# Side-chain swaps in an antibody against prephenate dehydrogenase

The target was prephenate dehydrogenase from Alteromonadaceae, possibly a single domain of it.

Target sequence: MLNILENIRQNLALAYEKAQECDQILDQLQQNGQGKFSAIFTDGFVTQATRFKPYVEEIAQDFYPYTQLSEAQQQQIEPQVLAAIVVKLEKVFSTQAKFQQSVSEAE

Starting antibody Fv, numbered sequentially along each chain: VH: QVQLQQPGAELVKPGASVKLSCKASGYKFTESIIHWVKQRPGHGLEWIGEIWIEFNLINYNEKIQKKATLTADKSSSTAFMQLSSLTSEDSAVYYCARQTFNQFLGVWGAGTTVTVSS VL: DILLTQSPAILSVSPGERVSFSCRASQSVSDQLHWYQQRTNGSPRLLIKYATERVSGIPSRFSGSGSGTDFTLSINSVESEDIANYYCQQSNGLPRTFGSGTKLEIK

Computed backbone of the complex, before any changes:
């Protein structure tokens, strides 16, 4: 169980780093008057934002209680609870990859 | 070895603000949750809040009047707590403490003594 | 808020005696209960995490027990260096809360 939680933390950290990169590009596009800015995700998140970092922060908030558990309590986590966190992470990674590809192709 | 460095003392006037620092060394700062704890003379320990540095996730003690703002600077490995609108009730020792994944508050700073006097 | 009631306020014992510190929570905190020692003019020192887990470097004379609402810190043979205030703290809910403390004195 601890290895699964550590893997989620590592992927969350990676998603956050990619969010900083993507959000810097989005900031530049907005400063240049380029593109239209609406919520990045229309479904699957409570957050509604034009940047990636707030969505990764929502996932971090979802994950936070599991970082607080003793090793004994971690052994008792239901797998479907963690699956919901992973689904959100996968949506973020997929959309970040598509965004970065679209920026690369426009160059 | 892990250390949290805090300045020893701050003298401030009523109504002013102060920004307390907690500099981490000997460990990955970004993997830390930094807690802040207040101790008034003759009183016990009061939890102020916590910040999960990696994701800028902050929880405050909502049961006391909010005087604290928690921030961090990853490049200097420093956590900050700004206290605003200071009164004599805010004279205390303020500790920072570190939590990591699978461990609890095992590392504490030496504390900063804040004295609010006119 | 989860109230932690520590009793008694002062424990006065002779060297070599066994001593027990009580902490009662106003609602279940599962195993999310931690014990700290604070010597005069010192910072808090974590002794026991998650109710029963002694931290590396803490002498084996310290032990913790309990779960849910009733918790005990024990020193099986008190030494003069154990003169301090002892605090329990819960991490099961927000805000995190500390008990009022028990002062240990040596006769």
């Amino acid at each position: 169980m601890l290895n699964i939680l550590e893997n989620i933390r590592q992927n969350l950290a990676l998603a956050y780093e990619k969010a900083q990169e993507c959000d810097q590009i989005l900031d530049q596009l907005q400063q240049n008057g380029q593109g239209k800015f609406s919520a990045i995700f229309t479904d699957g998140f409570v957050t509604q934002a034009t940047r990636f970092k707030p969505y990764v922060e929502e996932i971090a908030q979802d994950f936070y209680p599991y970082t607080q558990l003793s090793e004994a309590q971690q052994q008792q986590i239901e797998p479907q609870v963690l699956a919901a966190i992973v689904v959100k992470l996968e949506k973020v990674f997929s959309t970040q990859a598509k965004f970065q590809q679209s920026v690369s192709e426009a160059e | 070895q892990v250390q949290l460095q805090q300045p020893g003392a701050e003298l401030v006037k009523p109504g002013a603000s102060v920004k307390l620092s907690c500099k981490a060394s000997g460990y990955k700062f970004t993997e830390s949750i930094i807690h802040w704890v207040k101790q008034r003379p003759g009183h016990g320990l009061e939890w102020i809040g916590e910040i999960w540095i990696e994701f800028n996730l902050i929880n405050y003690n909502e049961k006391i009047q909010k005087k604290a703002t928690l921030t961090a600077d990853k490049s200097s490995s420093t956590a900050f707590m700004q206290l605003s609108s200071l009164t004599s009730e805010d004279s205390a020792v303020y500790y920072c403490a570190r939590q990591t994944f699978n461990q609890f508050l095992g590392v504490w700073g030496a504390g900063t003594t804040v004295t609010v006097s006119s | 808020d989860i109230l932690l009631t520590q009793s008694p306020a002062i424990l006065s014992v002779s060297p070599g005696e066994r001593v027990s510190f009580s902490c009662r929570a106003s609602q279940s905190v599962s195993d999310q209960l931690h014990w700290y020692q604070q010597r005069t003019n010192g910072s808090p020192r974590l002794l026991i995490k998650y109710a029963t887990e002694r931290v590396s470097g803490i002498p084996s004379r310290f032990s913790g027990s309990g779960s849910g609402t009733d918790f005990t810190l024990s020193i099986n043979s008190v030494e003069s260096e154990d003169i301090a205030n002892y605090y329990c703290q819960q991490s099961n809910g927000l805000p995190r809360t500390f008990g009022s403390g028990t002062k240990l004195e040596i006769k």

All structures and effects came from comparing computer-predicted complexes, and none was measured.

## Heavy F101M/Q103E

Modelling suggested that heavy F101M/Q103E enhanced recognition of the target. In CDR-H3, Phe101 had rested against target Leu2, Leu5, Phe63 and Thr67. The more flexible methionine kept Leu5 and Thr67, left the other two and reached Arg9. Position 103 made no lasting contact as either glutamine or glutamate.

Light Arg96 gained hydrogen bonds to target Tyr64 and Gln68, while light Tyr50 lost its bond to the Gln68 backbone. Neither swap could be credited alone, and the pair became the running best.

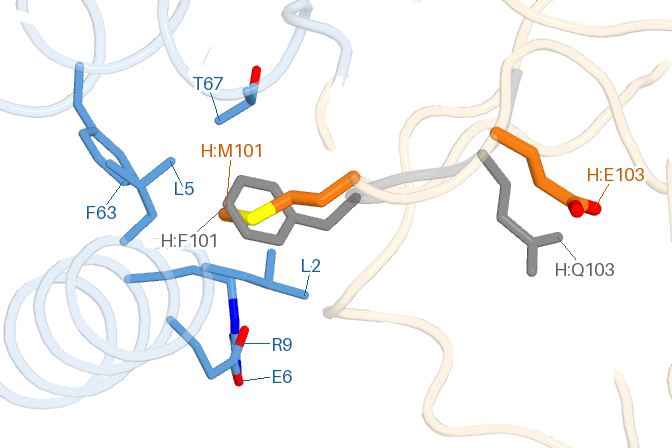
Heavy F101M/Q103E near target Leu5, Arg9, Phe63 and Thr67, with old side chains gray, new ones orange and target residues blue. In every panel, a dashed line is a polar contact in that particular model; only those that persist from model to model count as bonds in the text.

## Heavy I34M

After heavy I34M, the binder showed predicted parity in affinity with the running best. Neither hydrophobic side chain engaged the target from this CDR-H1 position, and the swap was not kept.

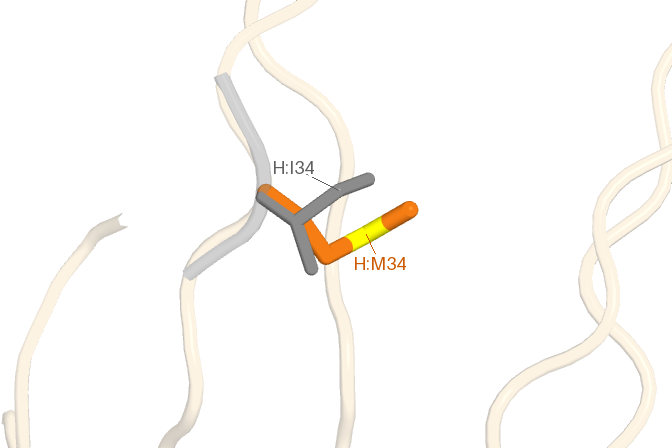
Heavy I34M, with no target residue close enough to draw.

## Light G93K

Engineered into the running best, light G93K was predicted to preserve binding. Like the glycine before it, this CDR-L3 lysine found no steady partner. Light Tyr50 recovered its bond to the target Gln68 backbone without evident benefit, and Gly93 stayed.

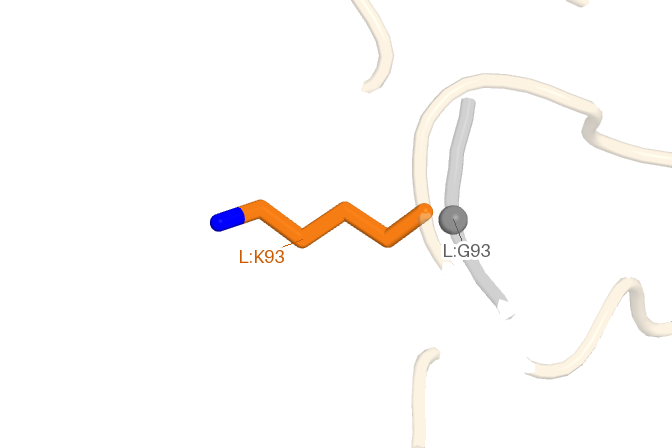
Light G93K, with no target residue within drawing range.

## Heavy F104N/light D31E

The heavy F104N/light D31E variant, modelled with the target, was seemingly a stronger binder. Yet both positions gave up contact. Heavy Phe104 had grazed target Gln68, whereas asparagine stayed clear. In CDR-L1, Asp31 had hydrogen-bonded to target Ser70 and leaned on Gln73, while glutamate only brushed Gln73. Light Gln32 also lost its bond to Gln73.

The gains came at heavy Asn102, which now bonded to target Gln74 and the Leu69 backbone and lay against Glu71. Removing a bulky ring may have let CDR-H3 settle differently. Both swaps were carried forward.

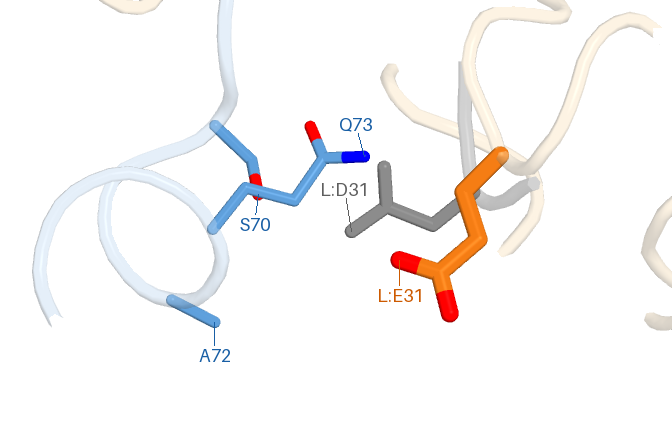
Light D31E beside target Ser70, Ala72 and Gln73.

## Heavy I33F

The model indicated that heavy I33F improved recognition of the target. Isoleucine at this CDR-H1 position had touched only target Tyr64, while phenylalanine also reached Thr67. A broad ring can cover both an aromatic neighbor and a threonine methyl group, so fuller packing on this helix was a plausible cause. Phe33 joined the running best.

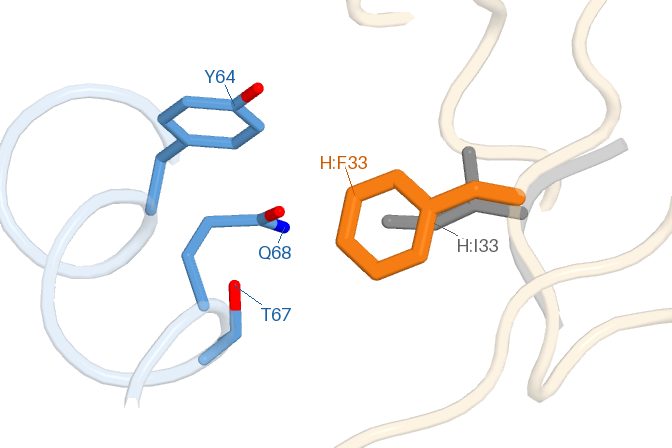
Heavy I33F with target Tyr64, Thr67 and Gln68.

## Light E31D/V55I

With light E31D/V55I, expected affinity stayed about level with the running best. Aspartate restored the hydrogen bond to target Ser70 and closer contact with Gln73, while position 55 in CDR-L2 remained off the interface. Heavy Asn102 traded target Glu71 and Gln74 for a bond to the Tyr66 backbone.

The pair was not kept. This result hinted that the earlier gain owed more to heavy F104N than to light D31E.

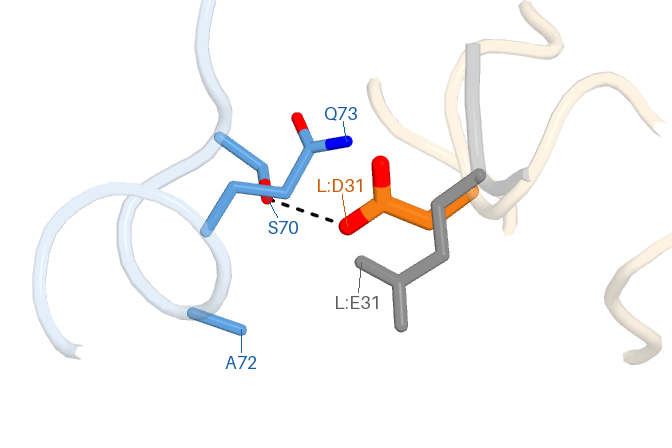
Light E31D next to target Ser70, Ala72 and Gln73.

## Heavy E31R/F55T

Introduced into the running best, heavy E31R/F55T loosened predicted binding severely. Heavy Glu31 had formed a salt bridge with target Arg9, and Phe55 in CDR-H2 had covered target Leu12, Ala13, Tyr16 and Ala60. The antibody now adopted a different pose, with Arg31 against target Gln61 and Thr55 unengaged.

Charge repulsion from Arg9, the loss of hydrophobic cover, or both could have been responsible. The variant was discarded.

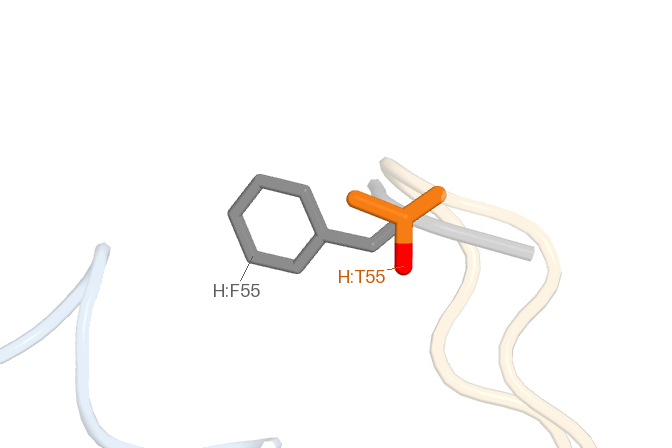
Heavy F55T with the old binder laid onto the new pose and no target residue near enough to draw.

## Heavy F33S/E50Q

In the modelled complex, the heavy F33S/E50Q variant appeared to be a far weaker binder. Phe33 had covered target Tyr64 and Thr67, and Glu50 in CDR-H2 had both touched Tyr64 and hydrogen-bonded to it. Serine offers little packing surface, and glutamine is a weaker acceptor for a tyrosine hydroxyl than glutamate.

Both swaps thus plausibly undermined the hold on Tyr64, but the model could not place the variant reliably enough to show new contacts. Neither was retained.

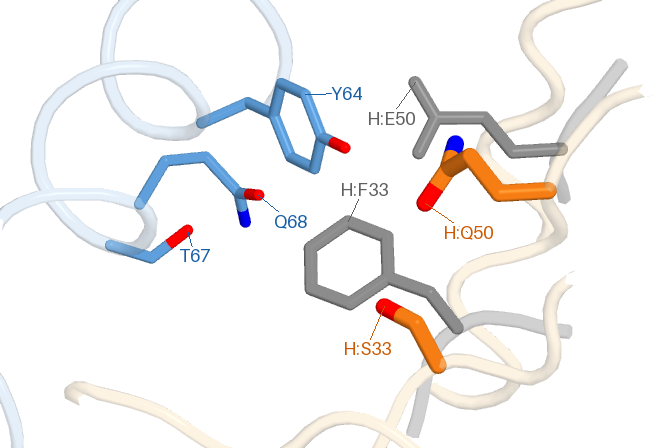
Heavy F33S/E50Q alongside target Tyr64, Thr67 and Gln68.

## Heavy F33L/L57D

The calculations suggested that heavy F33L/L57D greatly hindered recognition of the target. Leucine removed the ring at position 33, and aspartate put a charge in CDR-H2 where Leu57 had lain against target Ala60, Gln61 and Tyr64. Again, no trustworthy pose emerged.

The similar isoleucine had been tolerated at position 33, so the cost of burying aspartate was the likelier cause, though it was never tested alone. The running best stood.

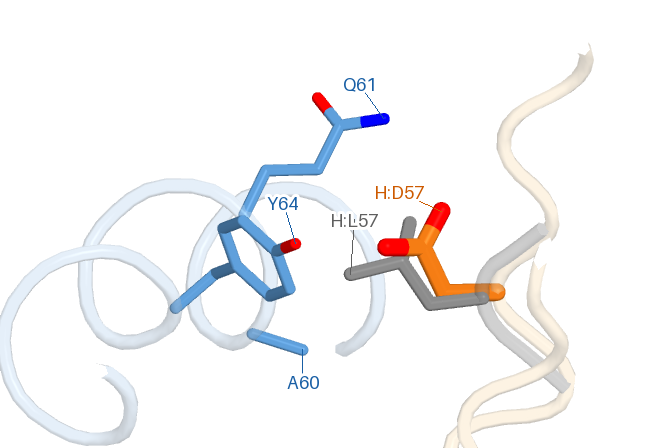
Heavy L57D laid onto the earlier design's pose, with target Ala60, Gln61 and Tyr64.

## Heavy T100K/N104G

After heavy T100K/N104G, the binder showed a predicted gain in affinity over the running best. Neither CDR-H3 position held a steady target contact before or after. Between them, however, Asn102 left target Glu71 and Gln74, settled against Thr67 and formed a backbone-to-backbone hydrogen bond with it. Heavy Met101 picked up contact with target Leu5.

Glycine permits backbone angles that other residues resist, so the loop may have found a better fit, although lysine could also have contributed. Both swaps were carried forward.

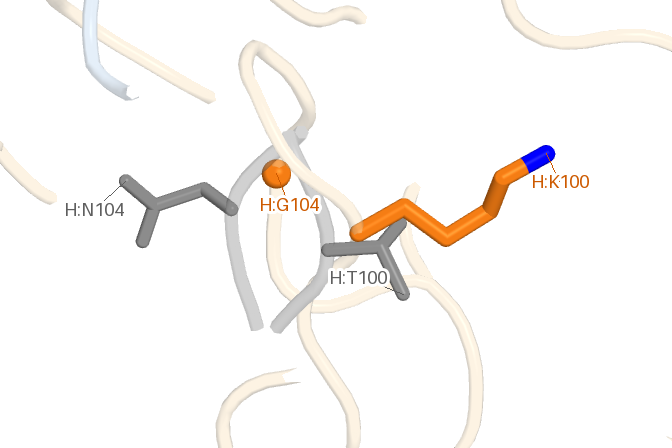
Heavy T100K/N104G, with no target residue close enough to show.

## Light Y50H/R96Y

Built into the running best, light Y50H/R96Y loosened computed binding. Tyr50 in CDR-L2 had lain along target Gln68, Leu69 and Ser70 and bonded to the Gln68 backbone, but the smaller histidine kept only Leu69 and Ser70. In CDR-L3, Arg96 had bonded to target Tyr64 and Gln68, and tyrosine kept only Tyr64.

Both swaps withdrew from Gln68, which may explain the decline. They were dropped.

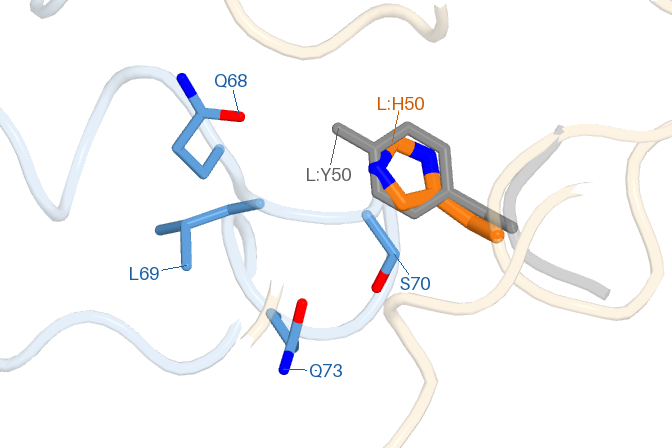
Light Y50H near target Gln68, Leu69, Ser70 and Gln73.

## Light Y50F

Modelled in complex with the target, the light Y50F variant was seemingly no different as a binder. Without the hydroxyl, the bond to the target Gln68 backbone disappeared, but the ring still covered Gln68, Leu69 and Ser70. Light Glu53 gained a bond to the target Glu71 backbone. The ring apparently mattered more than its hydroxyl, and Tyr50 stayed.

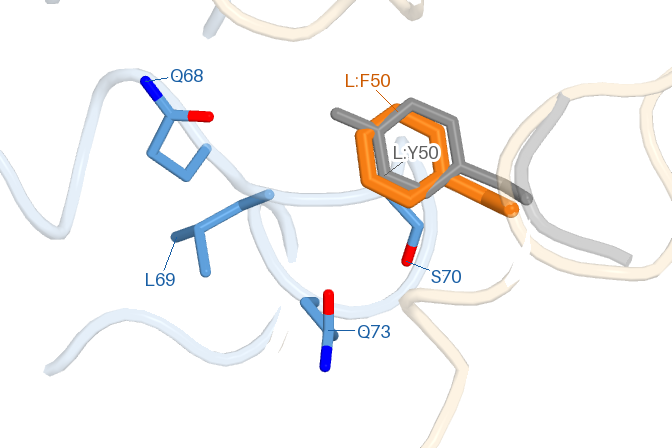
Light Y50F against target Gln68, Leu69, Ser70 and Gln73.

## Heavy L57M

The model suggested that heavy L57M had little effect on recognition of the target. Leucine in the running best touched only target Ala60, while methionine extended to Gln61 and Tyr64. Both suited this surface as nonpolar residues of similar size, but the wider contact brought no predicted advantage. Leu57 was retained.

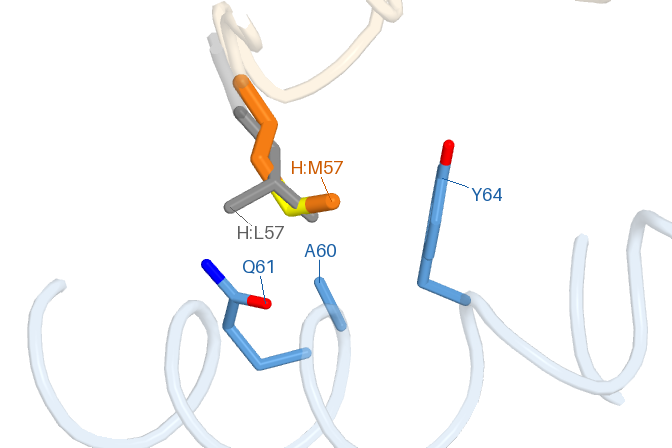
Heavy L57M beside target Ala60, Gln61 and Tyr64.

## Heavy F55N

Following heavy F55N, the binder showed a large predicted loss in affinity. The contacts with target Leu12, Ala13, Tyr16 and Ala60 vanished, and the antibody shifted to another pose, in which asparagine bonded to target Tyr66.

This single swap echoed the variant containing F55T. A small polar residue apparently could not replace a ring spanning that hydrophobic patch, and Phe55 was kept.

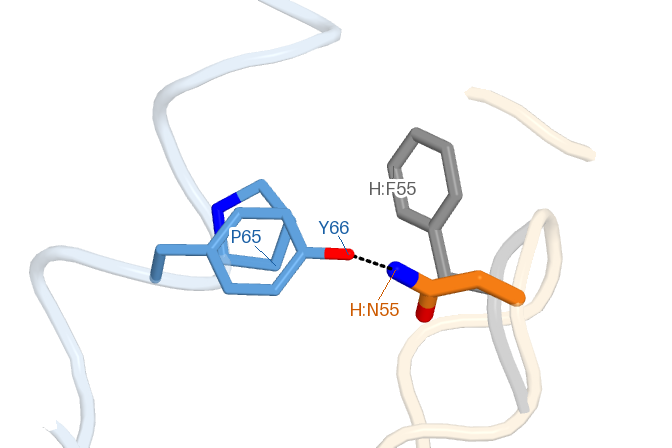
Heavy F55N with the old binder laid onto the new pose, near target Pro65 and Tyr66.

## Heavy N59S/light Y50R

Added to the running best, heavy N59S/light Y50R was computed to loosen binding sharply. In CDR-H2, serine hydrogen-bonded to target Tyr64, which Asn59 had only skimmed, although heavy Glu50 lost its packing against that tyrosine. Light Arg50 lost target Gln68 and made just glancing contact with Leu69 and Ser70.

A flexible, charged chain probably substituted poorly for the flat ring, but N59S could not be cleared of a role. Neither swap was adopted.

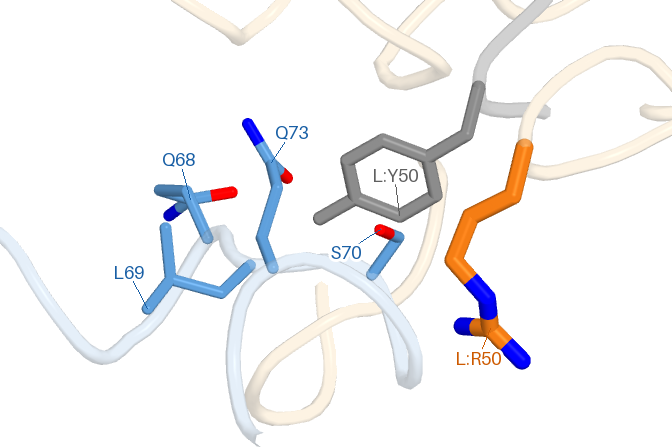
Light Y50R with target Gln68, Leu69, Ser70 and Gln73.

## Heavy M101L/light R96L

The modelled heavy M101L/light R96L variant appeared to bind about as well as the running best. Met101 had touched target Leu5, Arg9, Phe63 and Thr67, while leucine kept only Thr67. Light Leu96 gave up arginine's bonds to target Tyr64 and Gln68, merely brushing Tyr64.

New contacts may have compensated: heavy Glu54 formed a salt bridge with target Arg9, heavy Asn59 bonded to Gln61, and light Leu94 met Tyr64. The running best was unchanged.

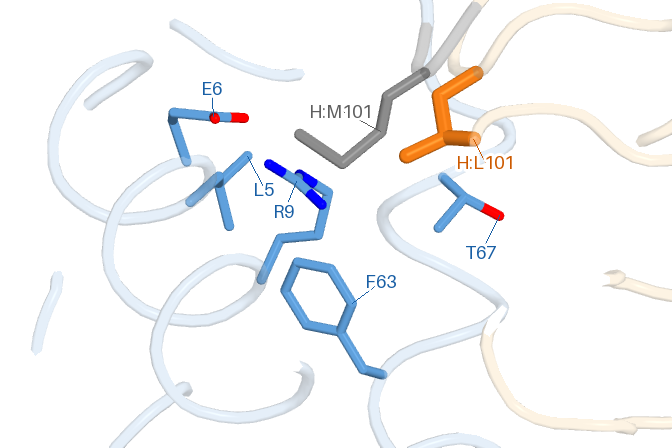
Heavy M101L near target Leu5, Arg9, Phe63 and Thr67.

## Heavy E54D/light E31D

Modelling indicated that heavy E54D/light E31D left recognition of the target essentially unchanged. In CDR-H2, Glu54 had rested on target Ala13, and the shorter aspartate only grazed Ala13 and Tyr16. Light Glu31 had by now bonded to target Ser70, and aspartate kept both that bond and the contact with Gln73. Either acid seemed acceptable at both sites, and the glutamates stayed.

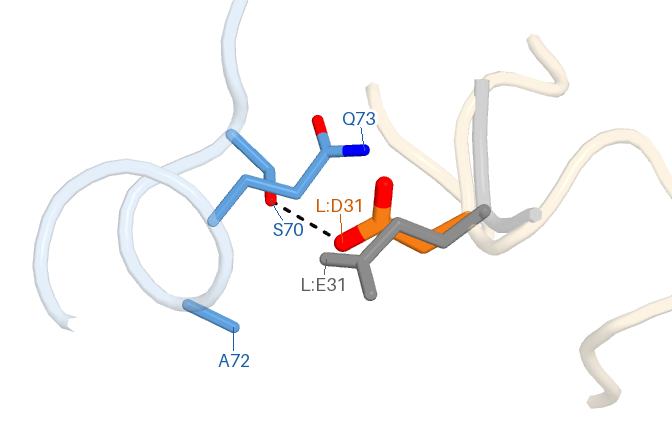
Light E31D alongside target Ser70, Ala72 and Gln73.

## The final design

The best design overall arose from the heavy T100K/N104G variant. It carried heavy I33F/T100K/F101M/Q103E/F104G and light D31E relative to the start, and was predicted to bind far better, with a confidently modelled interface.

Final sequence: VH: QVQLQQPGAELVKPGASVKLSCKASGYKFTESFIHWVKQRPGHGLEWIGEIWIEFNLINYNEKIQKKATLTADKSSSTAFMQLSSLTSEDSAVYYCARQKMNEGLGVWGAGTTVTVSS VL: DILLTQSPAILSVSPGERVSFSCRASQSVSEQLHWYQQRTNGSPRLLIKYATERVSGIPSRFSGSGSGTDFTLSINSVESEDIANYYCQQSNGLPRTFGSGTKLEIK

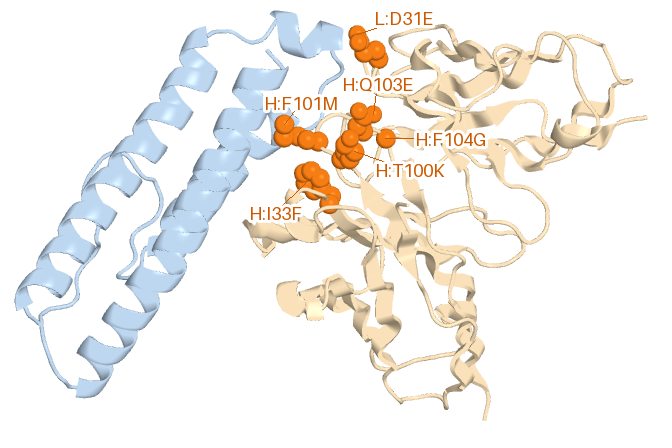
The whole final complex, with the target pale blue, the binder pale orange and side chains that differ from the start as orange spheres.

## What this target wants from a binder

The predictions favored large nonpolar side chains against the target's helices. Heavy Phe55 on Leu12, Ala13, Tyr16 and Ala60 had the clearest support, and heavy Phe33 improved coverage of Tyr64 and Thr67. Heavy Trp52, never varied, also lay against those last two residues, and heavy Glu50 supplied a hydrogen bond to Tyr64. Leucine or methionine suited heavy positions 57 and 101.

Along the target's Gln68 to Ser70 loop, the models favored tyrosine or phenylalanine at light position 50, with either acid at light position 31. Heavy Gln99 and light Gln32 and Arg96 added hydrogen bonds, though Arg96 could be replaced in one pairing. Heavy Asn102 bonded to the target backbone, and both variants that shrank nearby position 104 fared better, each with a second swap.

The predictions argued most directly against small polar residues at heavy position 55. Paired swaps also counted against stripping side-chain support from target Tyr64, putting aspartate at heavy position 57, reversing the charge at heavy position 31, or placing histidine or arginine at light position 50.